Mutations in a minibinder against an LprI-like domain

A histidine, lodged between an isoleucine and two alanines in a loop near the C-terminus, is the most distinctive residue of the site examined here. The target is a lysozyme inhibitor LprI-like N-terminal domain-containing protein from Pseudomonadota, and the binder is a 91-residue miniprotein. Every structure and effect described below is a prediction from a structural model, plausible but not checked by experiment.

Target sequence: MKFRHLLAVLLIVPPLAHATSFDCKKASTFVEKAICANPLLGKLDDALTDNYKGMLATDLGDGGTSLKKEQRAWLAQRNKCTTEKCLIDLYRKRVDDVCDAPVVTGIHAACVQSSDIN

Starting binder: NEVEVTIEILREDGRIFIIVIFRLPRRLKDLMIRLIRRYIPSPGRKKLIFYAEFPDGSANVILKVEMEDSDEELERLLREVREVVEAFRAA

A model of the two together, with the target as the first chain:
């Protein structure tokens, strides 16, 4: 079986920076600076980005609309953190929670678990 | 441990797209995912891993890789896949 068409659809991923989700050279807020400066937060951001993109590449039944809305809301919540502990706790929960999005085809992303990140 | 491997390769627009499908017993799915992460590094590649489980007690672990079109990098990836398979079978 040839997978030519499947490959083209599934690998559109925007890669950037030490924090995979944004360019650390442009970090301006406390939250952005903390993520770029703290190796654990950088690893958590990488894992969340990997899990999020993996789940978006599955069939979620709504084209990913609900998951994208949840991620925007989570980012707004994250941006209200004023401490590194707030960031670590939010990231660890979200790394795992993003993988609870319901898939409709029986193909699921192989998610990174937050407990494996240290 | 038993595993069947299927590899599909597409070259397009200066990029290589690879799908590797590992068919194996469902109980060993997590072992394969751990071995892929251990033996197939991510730098220089867009790497995604998926799985599907089937009623007959089997599973597919699916590795999708996108990278720059380079015969050397493709040969390296294929060597790493072979190492994963060897480690899986030996475990």
């Amino acid at each position: 079986m040839k997978f030519r068409h499947l490959l083209a659809v599934l690998l559109i991923v925007p890669p950037l920076a030490h924090a995979t989700s944004f360019d650390c050279k442009k970090a301006s807020t406390f939250v952005e600076k903390a993520i770029c400066a703290n190796p654990l937060l950088g690893k958590l951001d990488d894992a969340l980005t990997d899990n999020y993109k993996g789940m978006l590449a599955t069939d979620l039944g709504d084209g990913g609309t609900s998951l994208k809305k949840e991620q925007r809301a989570w980012l707004a919540q994250r941006n209200k953190c004023t401490t590194e502990k707030c960031l670590i706790d939010l990231y660890r929960k979200r790394v795992d929670d993003v993988c609870d999005a319901p898939v409709v085809t029986g193909i699921h992303a192989a998610c990174v678990q937050s407990s494996d990140i240290n | 441990n038993e595993v069947e491997v299927t590899i599909e390769i597409l070259r397009e627009d200066g990029r290589i797209f690879i799908i590797v499908i590992f068919r194996l017993p469902r109980r060993l799915k997590d072992l394969m995912i751990r071995l892929i992460r251990r033996y197939i590094p991510s730098p220089g590649r867009k790497k995604l891993i998926f799985y599907a489980e089937f009623p007959d007690g089997s599973a597919n672990v699916i590795l999708k890789v996108e990278m720059e079109d380079s015969d050397e990098e493709l040969e390296r990836l294929l060597r790493e896949v072979r190492e994963v398979v060897e480690a899986f079978r030996a475990a």

In the starting model, strand 3 of the binder runs along the loop that holds the target's H108, with backbone hydrogen bonds from binder Y51 to target H108 and from binder I49 to target A110. Binder helix 1 meets the same loop, while strands 1, 2 and 4 touch the target's largely hydrophobic N-terminal segment. Each step mutates the parent, meaning the leading design at that point, and is compared with it.

1. L10M, in binder strand 1, makes no appreciable difference to the calculation. The leucine lies against the target's R4, whereas the methionine meets the target's L6 in a shifted pose. One flexible, nonpolar contact with the N-terminal segment appears to be worth about as much as the other. The starting design remains the parent.

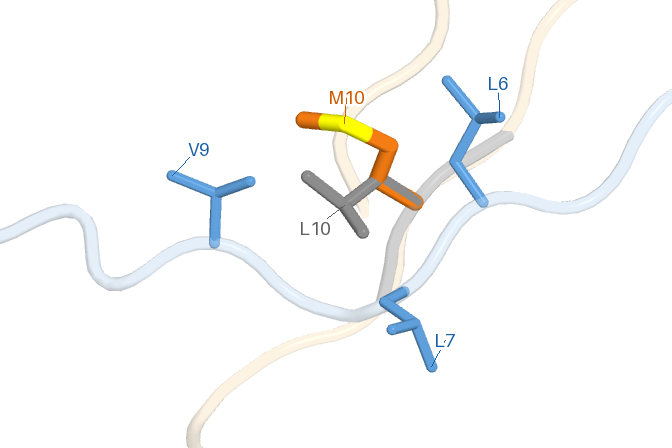
L10M near target L6, L7 and V9, with the old binder laid onto the new pose, the old side chain in gray, the new one in orange and target residues in blue. These views use one predicted model apiece and draw its polar contacts as dashes; some don't hold up in repeat predictions, and the text doesn't count them.

2. K46N, in strand 3, is favored by the calculation. The lysine only grazes the target's L11, and the asparagine holds no consistent contact with the target. The binder repositions, however, and its L48 comes to rest against the target's K53. The benefit may lie in this new seating, helped perhaps by the removal of a positive charge from a strand that approaches a target lysine. The mutant becomes the parent.

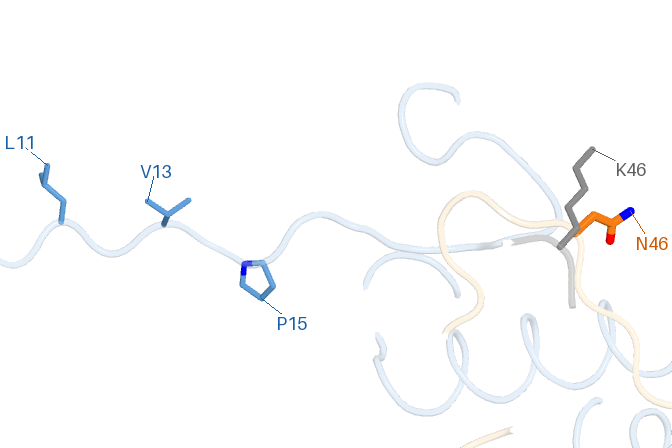
Binder mutation K46N, shown with target L11, V13 and P15.

3. The calculation strongly disfavors F50S, also in strand 3. The parent's phenylalanine reaches the target's A57 and T58 on one side and I107, H108 and A109 on the other, bridging the end of a helix and the loop. With serine, the model finds no reliable placement for the binder. A small hydroxyl side chain presumably leaves this largely nonpolar recess empty, and F50 is kept.

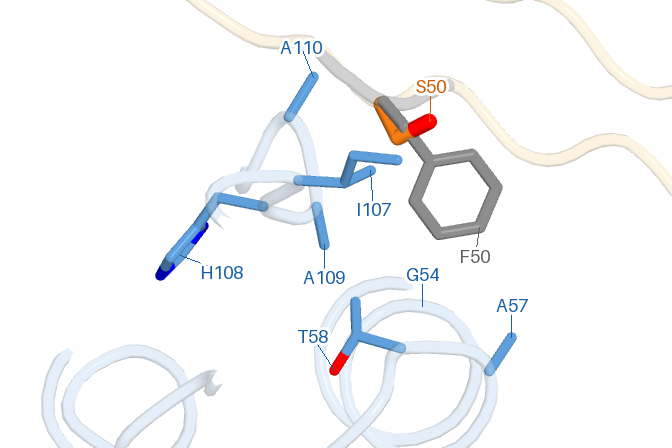
F50S laid onto the parent's pose, among target G54, A57, T58 and I107 through A110.

4. Y51S, at the next position, is also heavily disfavored. The backbone hydrogen bond to the target's H108 survives, but the contacts that the tyrosine makes with H108, A109 and A110 disappear. A new contact between binder A52 and target I107 does not make up the difference. Backbone pairing alone thus seems insufficient here without a broad side chain covering the loop, and the tyrosine stays.

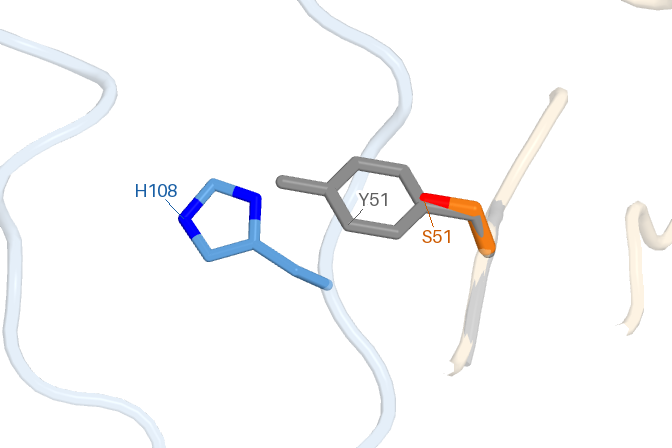
Y51S beside target H108, with the old binder laid onto the new pose.

5. I33N, in helix 1, is favored. The isoleucine offers only nonpolar contact with the target's A110; the asparagine preserves a contact there and adds hydrogen bonds to the backbone of A110 and C111. The pose adjusts, so that binder R37 forms a salt bridge with the target's D50 and lies against V112, while binder F50 loses touch with target A109. A likely explanation is that the loop exposes polar backbone groups that an amide can satisfy and a hydrocarbon cannot. The parent now carries K46N and I33N.

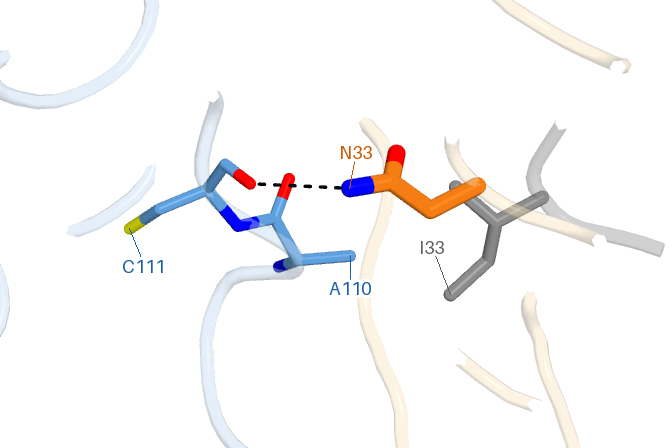
Binder mutation I33N next to target A110 and C111.

6. The calculation is essentially indifferent to L48F in strand 3. The leucine rests on the target's K53, and the larger phenylalanine spans both K53 and A57, with some movement of the binder. The target helix evidently has room for a ring, but the wider contact brings no clear advantage in this background. The mutation is not adopted at this step.

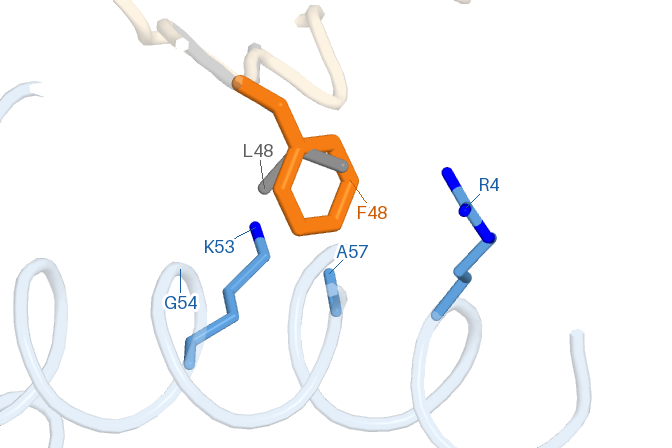
L48F with target R4, K53, G54 and A57, the old binder laid onto the new pose.

7. N46M is strongly disfavored by the calculation. In the current parent, the binder's N46 hydrogen-bonds to the target's K53, a contact it lacked when first introduced. Methionine cannot replace that bond and finds no lasting partner; the pose moves, and binder Y51 separates from target A109. With both lysine and methionine faring worse than asparagine, this position appears to suit a short, neutral, polar side chain. N46 is retained.

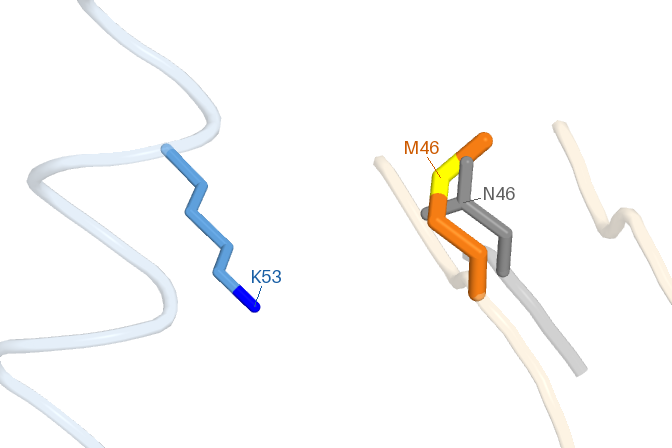
Binder mutation N46M, shown with target K53.

8. E53D, farther along strand 3, is neither favored nor disfavored. Both acidic side chains make only glancing contact with the target's G106, so shortening this one changes little at the rim of the interface. Binder Y51 loses its side-chain contacts with target H108 and A109 without an evident penalty, which cautions against reading much into that loss alone when it recurs. The parent is unchanged.

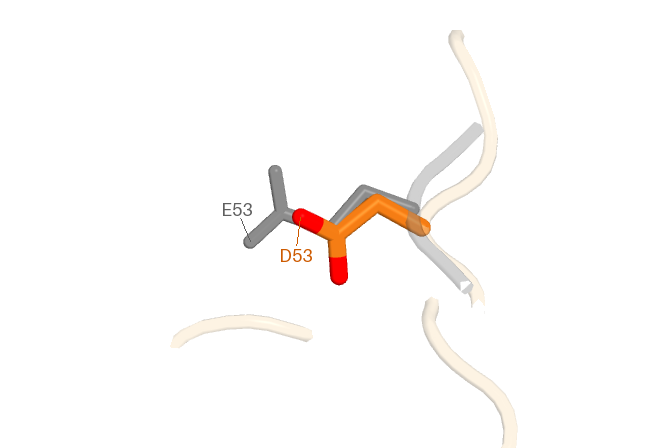
Binder mutation E53D, with no target residue near enough to be drawn.

9. I49V removes a single methylene group from strand 3, yet the calculation disfavors it by a wide margin. Valine makes the same backbone hydrogen bond and the same side-chain contact with the target's A110 as isoleucine. The contacts therefore do not explain the result, although a looser fit against the loop or within the binder is possible. Isoleucine remains in place.

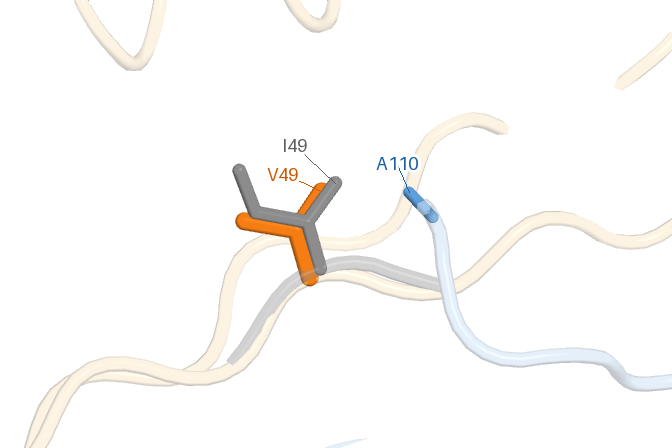
Binder mutation I49V beside target A110.

10. L48V is strongly disfavored. Where leucine sits firmly against the target's K53, valine merely brushes K53 and A57, and binder Y51 also slips from target H108 and A109. Set beside the tolerated phenylalanine of step 6, this suggests that position 48 needs enough length to reach the target helix and cover the aliphatic part of the lysine. The valine is discarded.

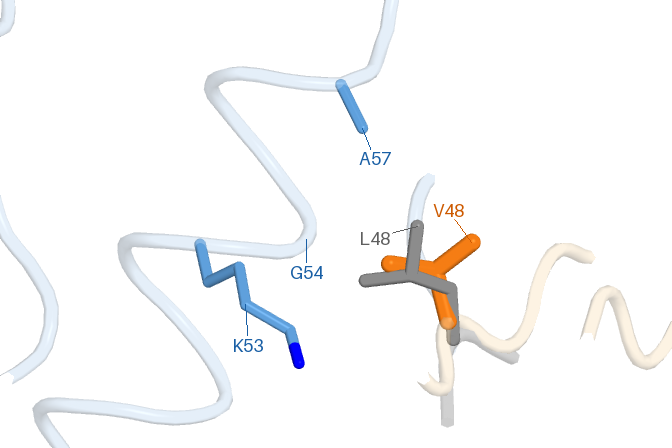
Binder mutation L48V facing target K53, G54 and A57.

11. Although it conserves the charge, R37K in helix 1 is sharply disfavored by the calculation. Arginine combines a salt bridge to the target's D50, a hydrogen bond to the A110 backbone and contact with V112. Lysine keeps the last two but not the salt bridge, and binder Y51 again loses target H108 and A109. The longer arginine, with its forked guanidinium group, can probably serve the helix and the loop at once, as a single amino group cannot. The parent keeps R37.

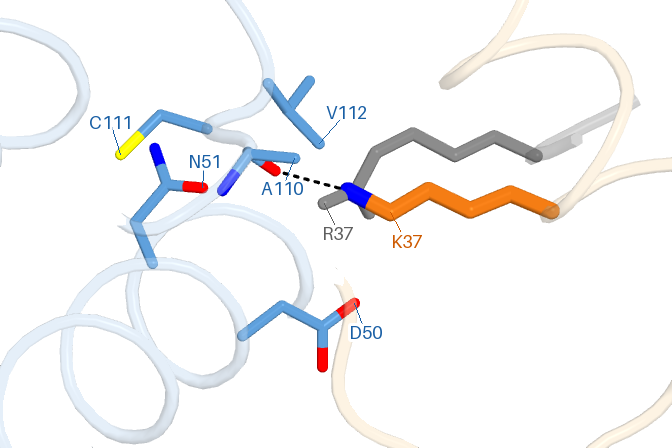
Binder mutation R37K among target D50, N51, A110, C111 and V112.

12. L48F, E53D and V61I are introduced together, and the calculation favors the combination. As before, binder F48 extends the contact with target K53 to A57, and binder D53 only skims target G106. Position 61, in strand 4, has no persistent target contact as either valine or isoleucine. The first two mutations are each neutral alone, and V61I is never tested separately, so the gain cannot be assigned to any one of them. An internal adjustment that lets the binder use the larger ring is one possibility. All three pass into the new parent.

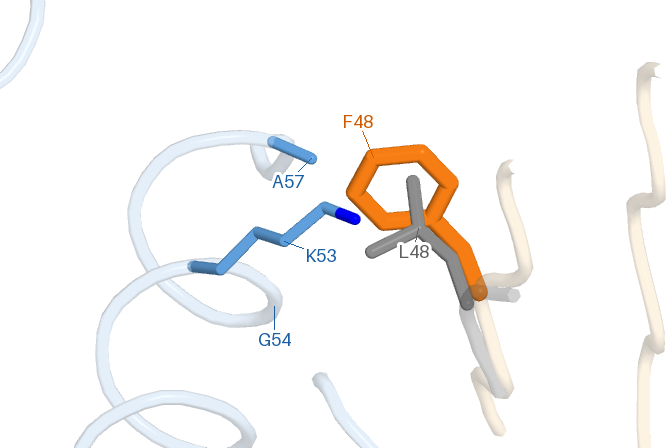
The L48F mutation of the triple mutant, shown with target K53, G54 and A57.

13. R37F is heavily disfavored. It replaces the arginine that links the target's D50, A110 and V112, and the model no longer settles on a credible complex. A phenyl ring might cover the valine, but it can supply neither the charge for the aspartate nor the hydrogen bond for the backbone. Bulk alone does not seem to serve this position, and the parent stands.

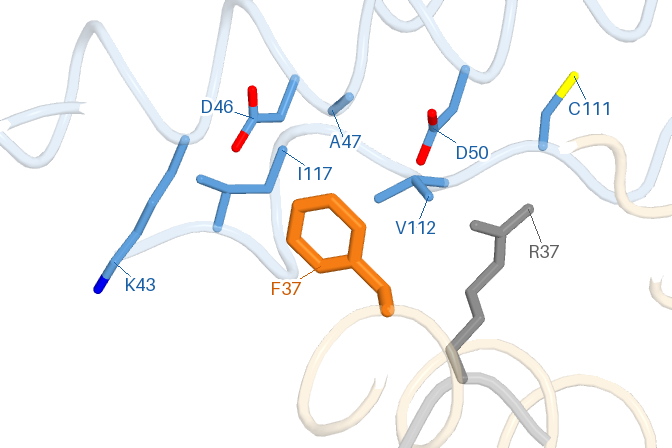
Binder mutation R37F with target K43, D46, A47, D50, C111, V112 and I117.

14. The calculation also strongly disfavors the charge reversal R37E. Again no dependable binding arrangement emerges. Glutamate would bring a negative charge toward the target's D50 and could not donate the arginine's hydrogen bond to the A110 backbone. The three substitutions at this position together point to a need for both the charge and the geometry of arginine, which is retained.

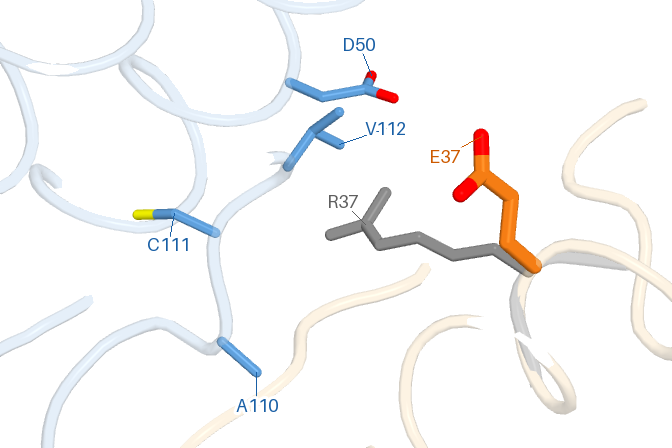
R37E laid onto the parent's pose, near target D50, A110, C111 and V112.

15. N33Y, in helix 1, is disfavored by a large margin. Tyrosine touches the target's A110, C111 and V112, and binder F50 regains target A109, but the asparagine's hydrogen bonds to the loop backbone are gone. Binder R37 also loses its hydrogen bond to target A110 and its contact with V112, suggesting that the ring crowds it out. As the comparison with isoleucine also implies, a compact polar group appears more useful here than added surface. N33 stays.

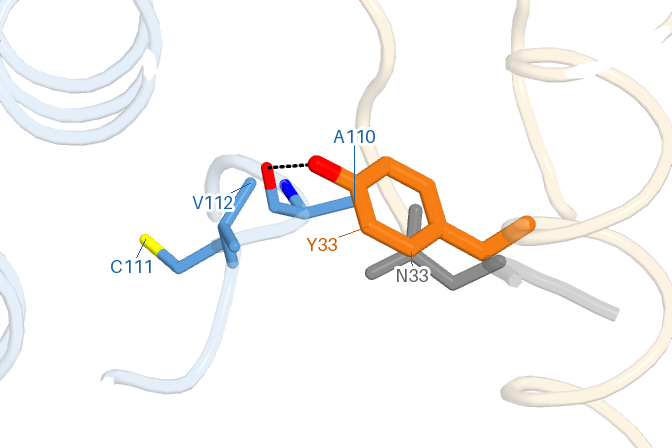
Binder mutation N33Y against target A110, C111 and V112.

16. The calculation weighs heavily against D30F, one turn earlier in helix 1. The aspartate accepts a hydrogen bond from the target's Q113, while the phenylalanine makes no sustained target contact, and binder Y51 parts from target H108 and A109. The mutation probably trades a useful polar interaction for a hydrophobic ring with nothing to cover. It is not carried forward.

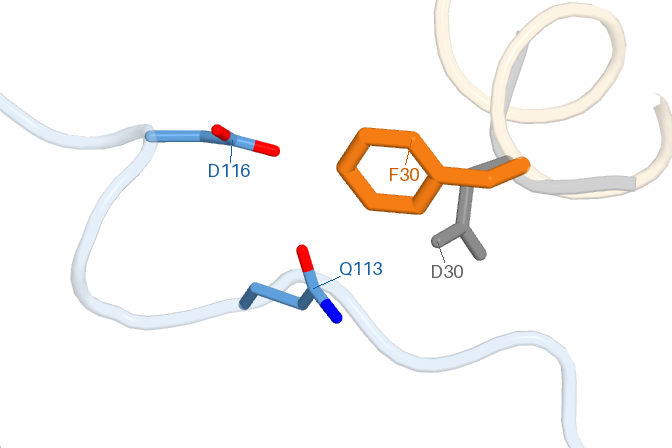
Binder mutation D30F, shown with target Q113 and D116.

17. R34Y, on the same helix, is disfavored, though less severely than the preceding mutation. The arginine makes only marginal contact with the target's D116; the tyrosine has no regular partner, and the binder changes position. Loss of a loose attraction between opposite charges could account for this, but so faint a contact leaves the explanation uncertain. R34 is kept.

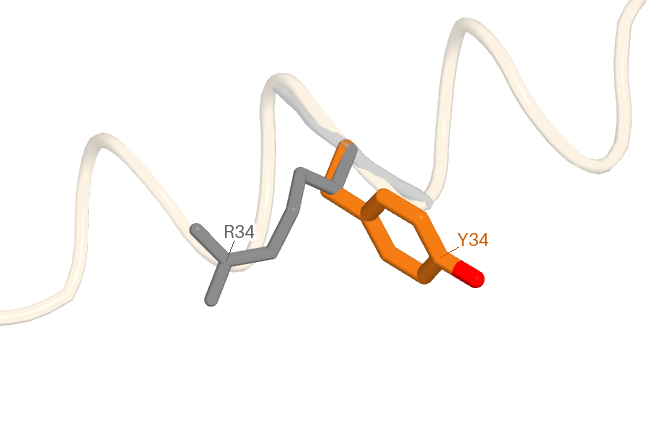
Binder mutation R34Y, with the old binder laid onto the new pose and no target residue close enough to be drawn.

18. F50N, in strand 3, is strongly disfavored by the calculation. The parent's ring contacts the target's A57, T58, I107 and H108, and with asparagine in its place the model cannot position the binder with any assurance. Like serine in step 3, the amide is probably too small and too polar to fill the space between helix and loop. The parent is left as it is.

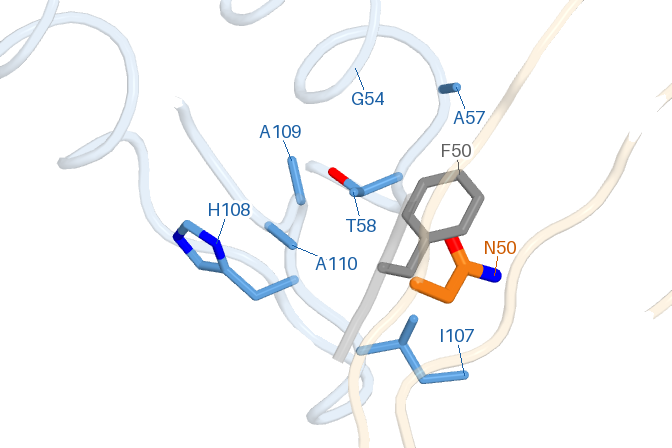
F50N laid onto the parent's pose, surrounded by target G54, A57, T58 and I107 through A110.

The best design overall is the parent established at step 12, which carries I33N, K46N, L48F, E53D and V61I. The calculation favors it strongly over the starting binder and predicts its interface with confidence.

Final binder: NEVEVTIEILREDGRIFIIVIFRLPRRLKDLMNRLIRRYIPSPGRNKFIFYADFPDGSANIILKVEMEDSDEELERLLREVREVVEAFRAA

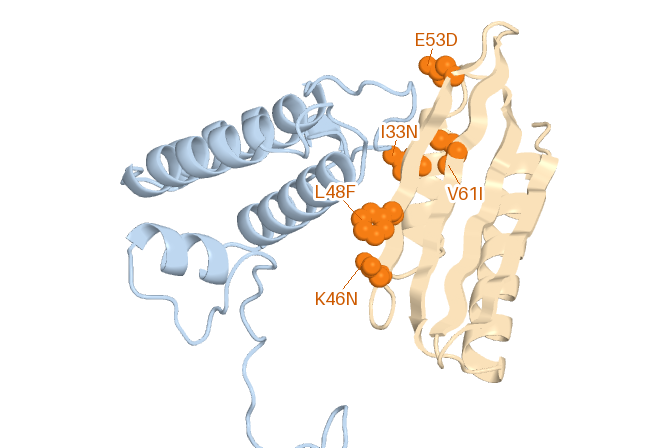
The whole final complex, with the target in pale blue, the binder in pale orange and side chains that differ from the start as orange spheres.

For this target, the predictions favor a binder strand that pairs with the loop backbone at H108 and A110 and carries substantial hydrophobic side chains. Binder F50 fills the recess formed by target A57, T58, I107 and H108, binder Y51 covers target H108 through A110, and isoleucine is preferred to valine at binder position 49. Position 48 needs the reach of leucine or phenylalanine to lie against target K53, which also hydrogen-bonds to the binder's N46.

On binder helix 1, the predictions favor specific polar partners: N33 for the target's A110 and C111 backbone, R37 for target D50 and the loop, and D30 for target Q113, with weaker evidence for R34 near target D116. The changes they argue against are smaller side chains at binder positions 48 through 51, lysine or methionine at 46, aromatic rings in place of the helix's polar residues, and the replacement of R37, even by lysine.